A threonine in a surface loop of the target, a bacterial 3-oxoacyl-[acyl-carrier-protein] reductase, sat at the centre of this nanobody's site, with a proline close by on either side and a strand just beyond.

Target sequence: MLPIKKALITGSSRGIGLAIAERLLDKGWNVTGISRTACPTTNPAYTHYAIDLKNLDPLPHLLKAIAKEKENFDTLICNAGEGAFGHLEEFSYKRIQEILHLNFLSQVYVIKTWLPLMKKRKKGDIICIGSEAALAGKRKGSVYCASKFALRGFIQALRQECAADGIRVTLINPGMVKTPFFDSLNFRHGEERDEWISPEDIADAVSMVLNARQGTVFDEINLSPQKHKVVFG

Starting nanobody: EVQLVESGGGLVQAGGSLRLSCAASGFTVSSYSMGWYRQAPGKQRVVVASIYISGSTYYPDSVKGRFTISRDNAKNTVYLQMNSLKPEDTAVYYCAKGGGSGYRSKGHWGQGTQVTVSS

This is the structural model for those sequences.
């Protein structure tokens, strides 16, 4: 009997994170999710930790407590994040911190917690969900783009640090995905099927990364809708 | 202690109906996403119905319109009403406790109940 594969997913309760979680659960993986709200999955191979990843002060203690119970993961999926857009002067200092804490530092803390355990095993995948905002700055995107650029730079460096240990490190940068991500924003993807990416398209990309022959690493994957349409409202 | 006890399985002719029950103890069913899964011999266990904390439901196309999941919070019980049964519905059916509220939630399977649909 082959050992059951295990994944840790941040932001697992909706959107891209949920689609990835359900895909891995359907393939017989055990999935541990970390997000503030409950995950809707009914699959009992899913374990949930209700943690607010914006609040970094208690986070190291909370992650270490999880690691005592859940030591080994074959894959870390770093997906938690939120959109934040506006002219720089419109953001409070606290809000700027929260965006960087959630989109970047929380993921660094998650990886830091489990990386030593993965290195002992000399095998595993770290997959982060970035954004096309990691590739180019855009008007009203200064704080959000900065958080996603920071993640990209971190992942590029981490890739080099992990190569000799047999740990693969991948960044997936989607464009506009049809998810609740836009519910609190004043813009969204277009309405036609060729104007957005599905969360399932991202789950397909994750599956491709995980199924790659050991020895081959997908460094960075960019996905976008066939047609680039942004609707303002 | 979390326990999920399925009942209501059995032998039924094609076109017939069965109602499965899942009596839960050690937790409140309305605080968790609950589901029914089935496993045919040599196949993977697959979802056939879900009821979420909100009360909304999900069904795959293979059973949509024929299967209905519900819950009775007073009895702490989840049901699966199966109508218009087909031989391909033959499987062991499992009650599943999934995601919930609170700091940590852990899933559980029931022990399963056999459903056999004869032609």
């Amino acid at each position: 009997m082959l050992p059951i594969k295990k994944a840790l997913i941040t932001g697992s309760s909706r959107g891209i994170g949920l689609a990835i979680a359900e895909r891995l659960l359907d393939k017989g993986w055990n999935v541990t999710g970390i997000s503030r709200t409950a995950c809707p999955t009914t699959n009992p191979a899913y374990t949930h930790y209700a943690i607010d990843l914006k609040n970094l002060d208690p986070l190291p203690h909370l992650l270490k407590a999880i690691a005592k119970e859940k030591e080994n993961f074959d894959t870390l999926i770093c997906n938690a994040g939120e959109g934040a857009f506006g002219h720089l002067e419109e953001f409070s200092y606290k809000r700027i911190q929260e965006i960087l804490h959630l989109n970047f530092l929380s993921q660094v803390y998650v990886i830091k917690t489990w990386l030593p355990l993965m290195k002992k095993r000399k095998k595993g995948d770290i997959i982060c969900i970035g954004s096309e905002a990691a590739l180019a700055g855009k008007r009203k995107g200064s704080v959000y783009c900065a958080s996603k650029f920071a993640l990209r730079g971190f992942i590029q460096a981490l890739r080099q640090e992990c190569a000799a240990d047999g740990i693969r490190v991948t960044l997936i940068n989607p464009g506009m995905v049809k998810t609740p991500f836009f519910d609190s924003l004043n813009f969204r993807h277009g309405e036609e099927r060729d104007e957005w990416i599905s969360p399932e398209d991202i789950a397909d990309a994750v599956s491709m990364v995980l199924n790659a022959r050991q020895g081959t690493v997908f460094d960075e994957i960019n996905l976008s809708p066939q047609k680039h349409k942004v609707v303002f409202g | 202690e979390v326990q999920l006890v399925e009942s209501g399985g059995g032998l039924v002719q094609a076109g017939g109906s069965l109602r499965l029950s899942c009596a839960a103890s050690g937790f409140t069913v309305s605080s968790y996403s609950m589901g029914w899964y089935r496993q045919a011999p040599g196949k993977q266990r697959v979802v056939v119905a879900s009821i979420y904390i909100s009360g909304s439901t999900y069904y795959p196309d293979s059973v949509k319109g024929r299967f209905t999941i519900s819950r009775d919070n007073a009895k702490n019980t989840v049901y699966l009403q199966m109508n218009s049964l087909k031989p391909e519905d033959t499987a062991v059916y499992y009650c599943a406790k999934g995601g919930g509220s609170g700091y940590r939630s852990k899933g559980h399977w029931g022990q399963g109940t056999q459903v056999t649909v004869s032609s």

All structures and outcomes here were computed, and none was checked by experiment. Numbering runs sequentially along each chain and follows no antibody scheme.

At the start, that threonine, target Thr42, was hydrogen-bonded to binder Tyr37 and Ser50 and lay against Ser33 of CDR1. Binder Tyr52 covered target Pro40, while binder Ala96 and Trp109 met target Pro44. CDR3 ran along the target strand around His48 and Tyr49, and binder Arg104 formed a salt bridge with target Glu69. Each design was made from, and compared with, the best so far, called the incumbent.

A96G/S101A/G107L changed CDR3, where Ala96 rested on target Pro44, Ser101 had no lasting contact and Gly107 grazed target Pro44 and Tyr46. The design was predicted to bind far worse, and no reliable pose emerged. Losing the methyl group against the proline or crowding it with leucine could each have been responsible.

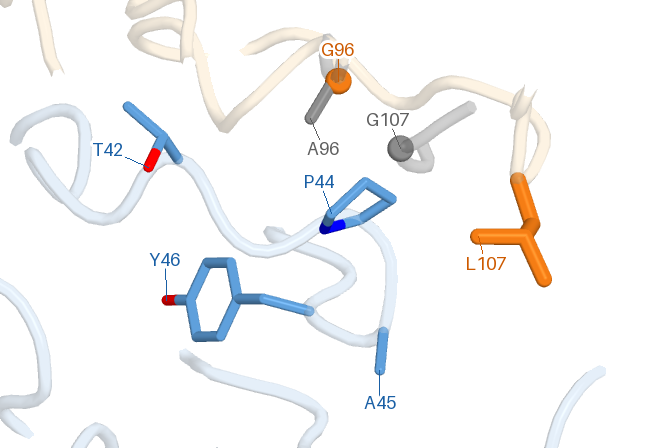
G107L and A96G laid onto the incumbent's pose near target Thr42, Pro44 and Tyr46, with old side chains gray, new ones orange and target residues blue. Dashes in these pictures mark polar contacts in a single prediction; only those that persist from model to model count as bonds in the text.

S101G removed the side chain of the same uncommitted CDR3 serine. This was predicted to boost binding, and the design became the incumbent. Gly101 itself only brushed target Ala38, but its neighbours rearranged. Binder Gly99 moved its backbone hydrogen bond from target Thr41 to His48, and binder Gly100 gained one with target Cys39. Binder Tyr103 traded its backbone bond with target Ala50 for packing, and binder Arg104 lost its hydrogen bond to target Tyr49. Glycine's freedom probably let the loop pair differently with the target backbone.

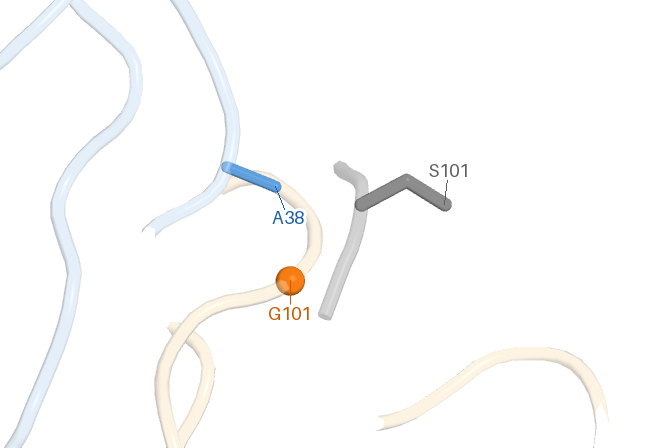
S101G beside target Ala38.

S33N/Y52F/Y58K altered CDR1 and CDR2. Binder Ser33 had bonded to the backbone of target Pro40 and touched Thr42, binder Tyr52 had leaned on that proline, and binder Tyr58 had no regular partner. Predicted to bind better, this design took over as incumbent. Asn33 hydrogen-bonded to the backbone of target Cys39 and Thr41 and lay against Thr41 and Thr42. Binder Phe52 covered target Pro40 and Thr41, while binder Lys58 just reached target Glu22. An amide suits exposed loop backbone and a phenyl ring suits proline, though the separate contributions were not resolved.

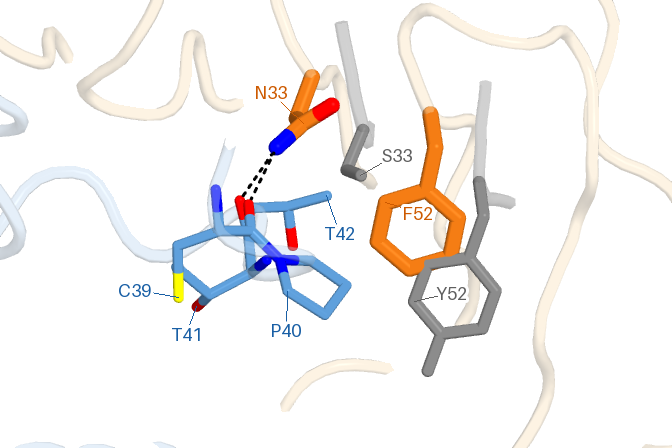
S33N and Y52F with target Cys39, Pro40, Thr41 and Thr42.

N33Y/I53Y/Y103F replaced that backbone-bonding asparagine, along with CDR2 Ile53, which made no consistent contact, and CDR3 Tyr103, by then only skimming target His48 and Tyr49. The combination was predicted to diminish binding greatly. The nanobody could not be placed with confidence, plausibly because a bulky ring could not reproduce the amide's bonds, although the other substitutions may have contributed.

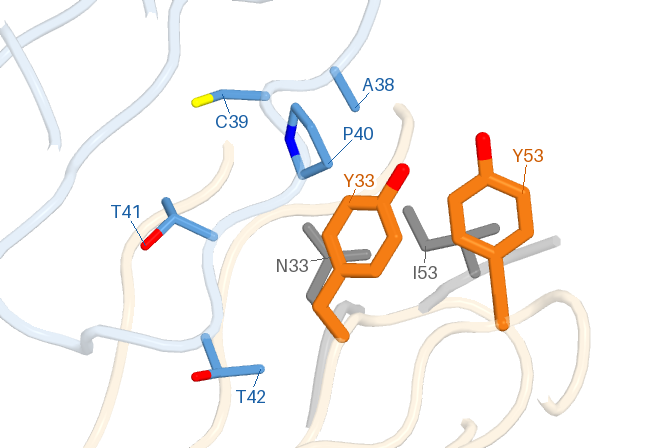
N33Y and I53Y beside the target stretch from Ala38 to Thr42.

A96M/G107I/H108Q involved the CDR3 residues around target Pro44. Binder Ala96 sat against it, while Gly107 and His108 touched it lightly, the glycine also reaching target Tyr46. This design was predicted to bind much worse and had no dependable pose. Methionine and isoleucine are hydrophobic, but they may have filled the space that the proline itself needed.

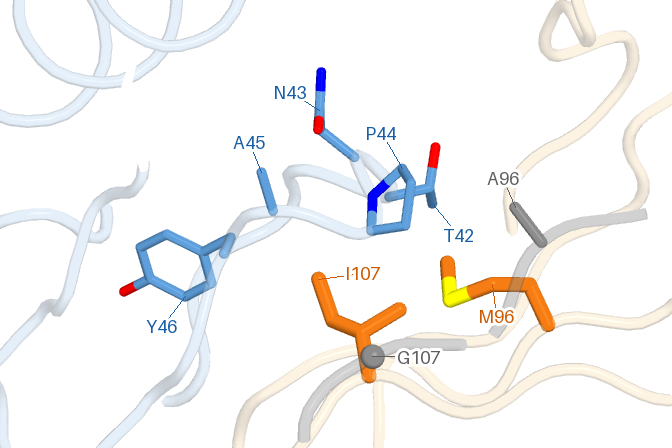
G107I and A96M with target Thr42 through Tyr46, including Pro44.

A96Q/Y103R/G107R put long polar side chains in place of binder Ala96 and Gly107, both next to target Pro44, and binder Tyr103, at the fringe of target His48 and Tyr49. Predicted binding diminished sharply, leaving no trustworthy arrangement to inspect. Every design that changed binder positions 96 and 107 had now fared badly, suggesting a tight fit around the proline, but neither position had been changed alone.

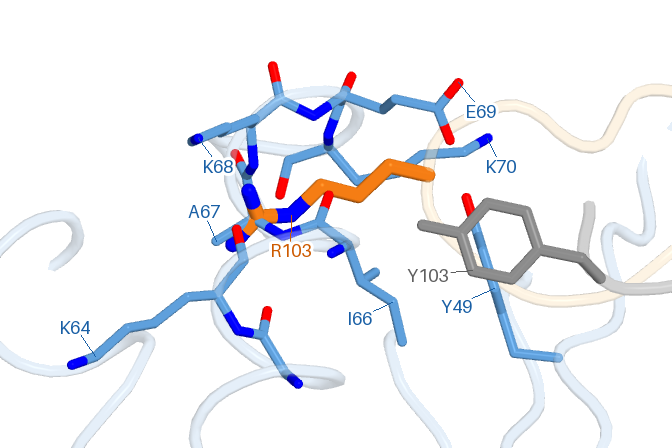
Y103R laid onto the incumbent's pose, with target residues including Tyr49, Ile66 and Glu69.

N33T/I53Y/S105G touched all three CDRs. Binder Asn33 held the backbone of target Cys39 and Thr41, binder Ile53 lacked a steady partner, and binder Ser105 brushed target Thr47 and His48. The result was predicted to bind far worse, with no convincing complex. Threonine, shorter and branched, probably could not span the gap that asparagine bridged, though I53Y also remained a suspect.

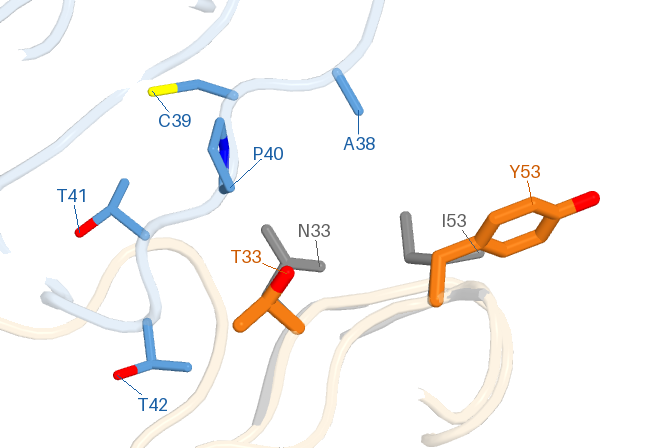
N33T and I53Y superimposed on the incumbent's pose near target Ala38 through Thr42.

S50N/F52M/G98Y surrounded the central loop. In CDR2, Ser50 hydrogen-bonded to target Thr42 and Phe52 covered target Pro40 and Thr41, while Gly98 of CDR3 lay in light contact with target Thr42, Asn43 and Pro44. Together the substitutions were predicted to diminish binding severely. No pose was credible. Added bulk near the threonine and loss of the aromatic ring were both possible causes.

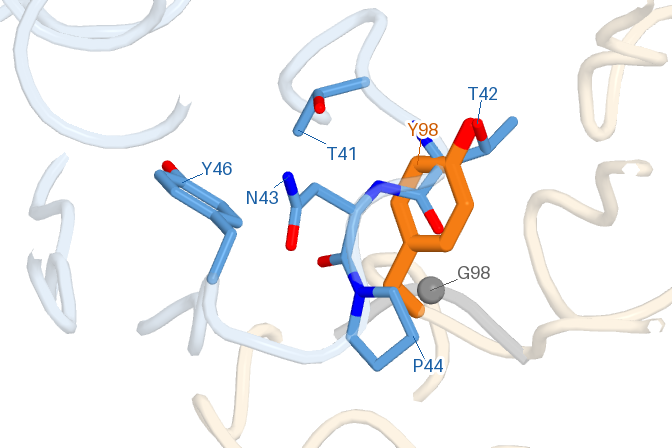
G98Y laid onto the incumbent's pose beside target Thr42, Asn43 and Pro44.

G102H added an imidazole to a CDR3 glycine that grazed target His48 and Ala50. The design was predicted to bind about as well as the incumbent, which was retained. His102 found no persistent contact, so its ring probably faced solvent, where it neither helped nor interfered.

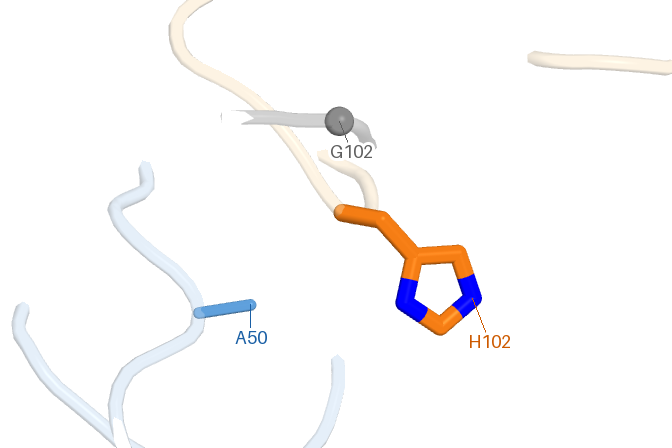
G102H near target Ala50.

N33G/K58F/S105G removed the binder amide that bonded to target Cys39 and Thr41, and changed two marginal contacts, binder Lys58 by target Glu22 and binder Ser105 by target Thr47 and His48. It was predicted to bind far worse and gave no reliable pose. Loss of Asn33 was the simplest explanation common to the tyrosine, threonine and glycine variants, although each carried other substitutions.

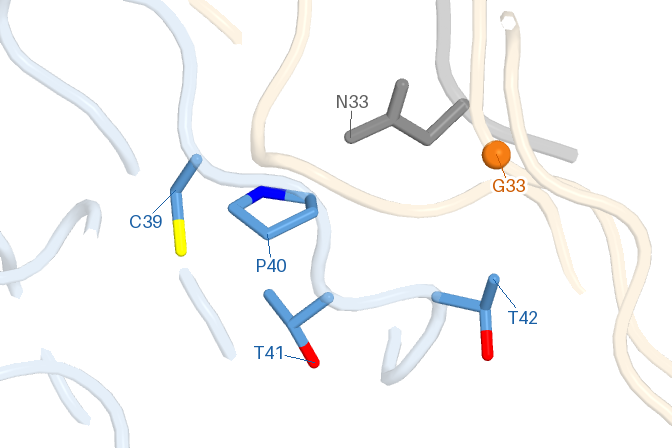
N33G opposite target Cys39, Pro40, Thr41 and Thr42.

G100H/S105G/H108V changed lightly engaged CDR3 residues: Gly100 by target His48, Ser105 by target Thr47 and His48, and His108 by target Pro44. This set was predicted to boost binding and was carried forward. His100 packed against target His48, and binder Gly101 gained a backbone hydrogen bond with the same residue. In the binder, Gly105 had no stable contact, Val108 still only skimmed the proline, and Arg104 gave up both its packing with target Tyr49 and its salt bridge with target Glu69. A closer hold on the strand may have outweighed those losses, but no single substitution could be credited.

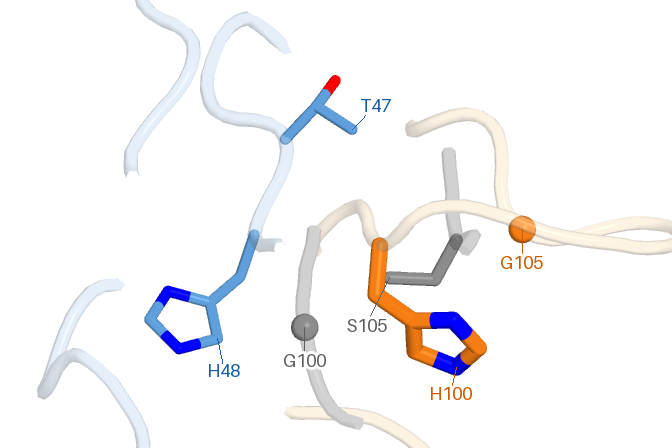
G100H and S105G with target Thr47 and His48.

G35D placed a carboxylate at a CDR1 glycine that just touched target Thr42. The design was predicted to bind much worse than the new incumbent, and its placement was uncertain. There was probably little room beside the threonine, and burying a charge without a partner would have added a further cost.

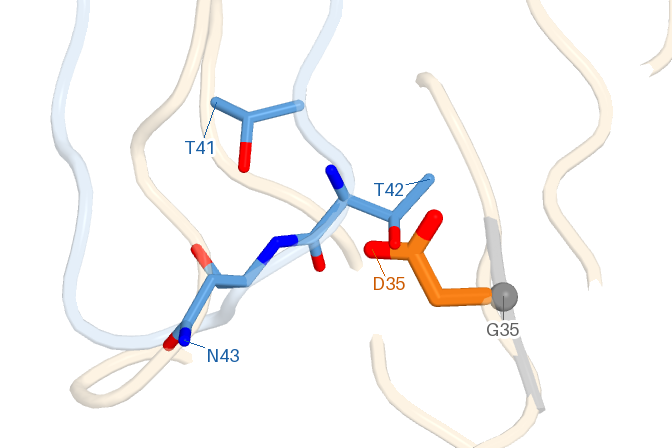
G35D laid onto the incumbent's pose near target Thr41, Thr42 and Asn43.

S50T added a methyl group to the CDR2 serine, which in this incumbent made only glancing contact with target Thr42. That small addition was predicted to diminish binding greatly, and no dependable complex resulted. Since the hydroxyl was retained, the likely difficulty was the extra bulk or branching.

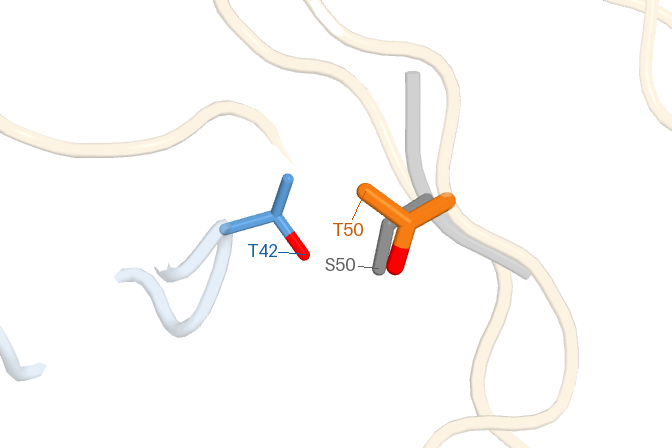
S50T next to target Thr42.

G35T gave binder Gly35, at the edge of target Thr42, a small uncharged side chain. It was predicted to bind far worse, without a well-defined pose. With neutral threonine faring like aspartate, lack of space explained this position better than charge alone.

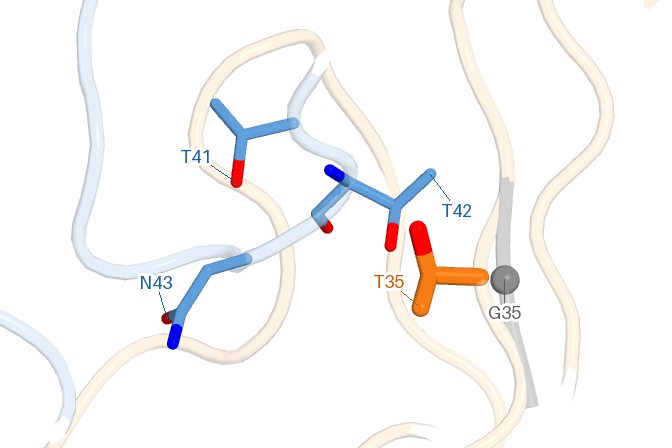
G35T superimposed on the incumbent's pose with target Thr41, Thr42 and Asn43.

S50R exchanged binder Ser50, lightly touching target Thr42, for a long cationic residue. Predicted binding was greatly diminished, and the nanobody had no convincing position. Asparagine, threonine and arginine are all larger than serine, so crowding fitted every variant at this position, though the asparagine had come with other changes.

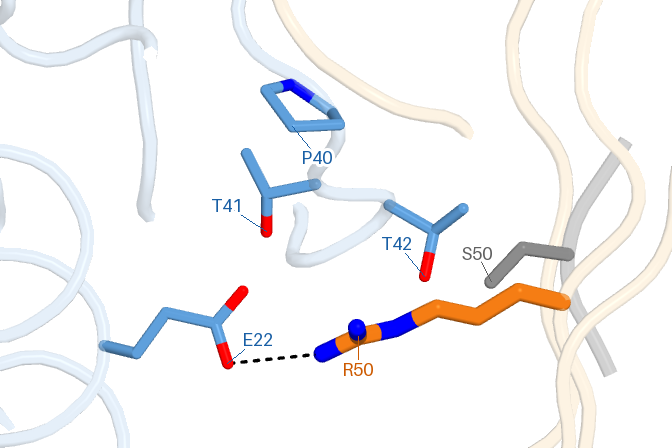
S50R with target Glu22, Pro40, Thr41 and Thr42.

G101E introduced an acidic side chain at the CDR3 glycine whose backbone paired with target His48. The design was predicted to bind far worse, so the incumbent stood. A pose was still obtained, in which Glu101 had lost the hydrogen bond and merely brushed the histidine. A new salt bridge between binder Lys58 and target Glu22 did not compensate. Glycine had now outperformed both serine and glutamate here, suggesting that the loop needed a backbone shape that side chains disfavor.

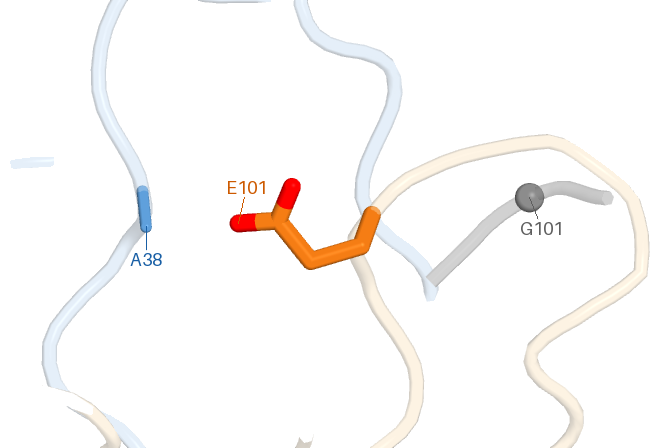
G101E near target Ala38, with the incumbent laid onto the new pose.

The best design overall was therefore S33N/Y52F/Y58K/G100H/S101G/S105G/H108V. It was predicted to bind far better than the starting nanobody, and its interface was modelled with confidence.

Final nanobody: EVQLVESGGGLVQAGGSLRLSCAASGFTVSSYNMGWYRQAPGKQRVVVASIFISGSTKYPDSVKGRFTISRDNAKNTVYLQMNSLKPEDTAVYYCAKGGHGGYRGKGVWGQGTQVTVSS

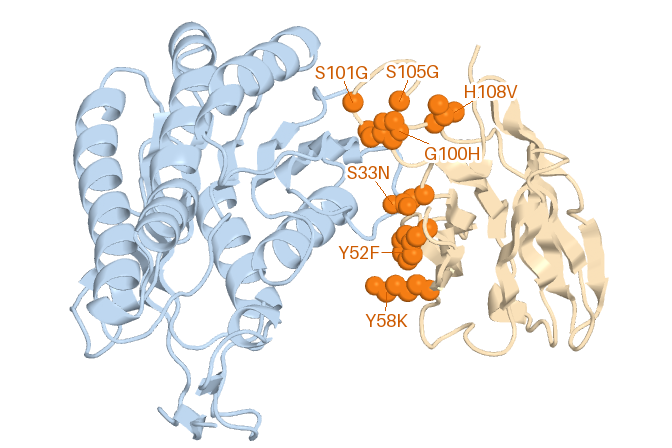
The whole final complex, with the target pale blue, the binder pale orange and side chains that differ from the start as orange spheres.

The predictions favored a binder that fitted closely around the target loop from Cys39 to Pro44 and bonded to its backbone. On the binder, that meant an asparagine at 33 for the backbone of target Cys39 and Thr41, an aromatic ring at 52 over target Pro40 to Thr42, and framework Tyr37 bonding to target Thr42 and the backbone of Asn43. Binder Ala96 and Trp109 supplied a nonpolar seat for target Pro44, and framework Gln44 reached the backbone of target Asp26. Along the strand, the favored CDR3 was rich in glycine, with Gly99 pairing with the backbone of target Tyr46 and His48, Gly101 also pairing with that histidine, and His100 lying against it.

The predictions disfavored anything larger than glycine at binder positions 35 and 101, or larger than serine at 50, even where the existing contact looked slight. Combined substitutions also argued, less directly, for keeping binder Asn33, Ala96, Gly98 and Gly107. Peripheral salt bridges appeared to matter less than backbone pairing and leaving room for target Thr42 and Pro44.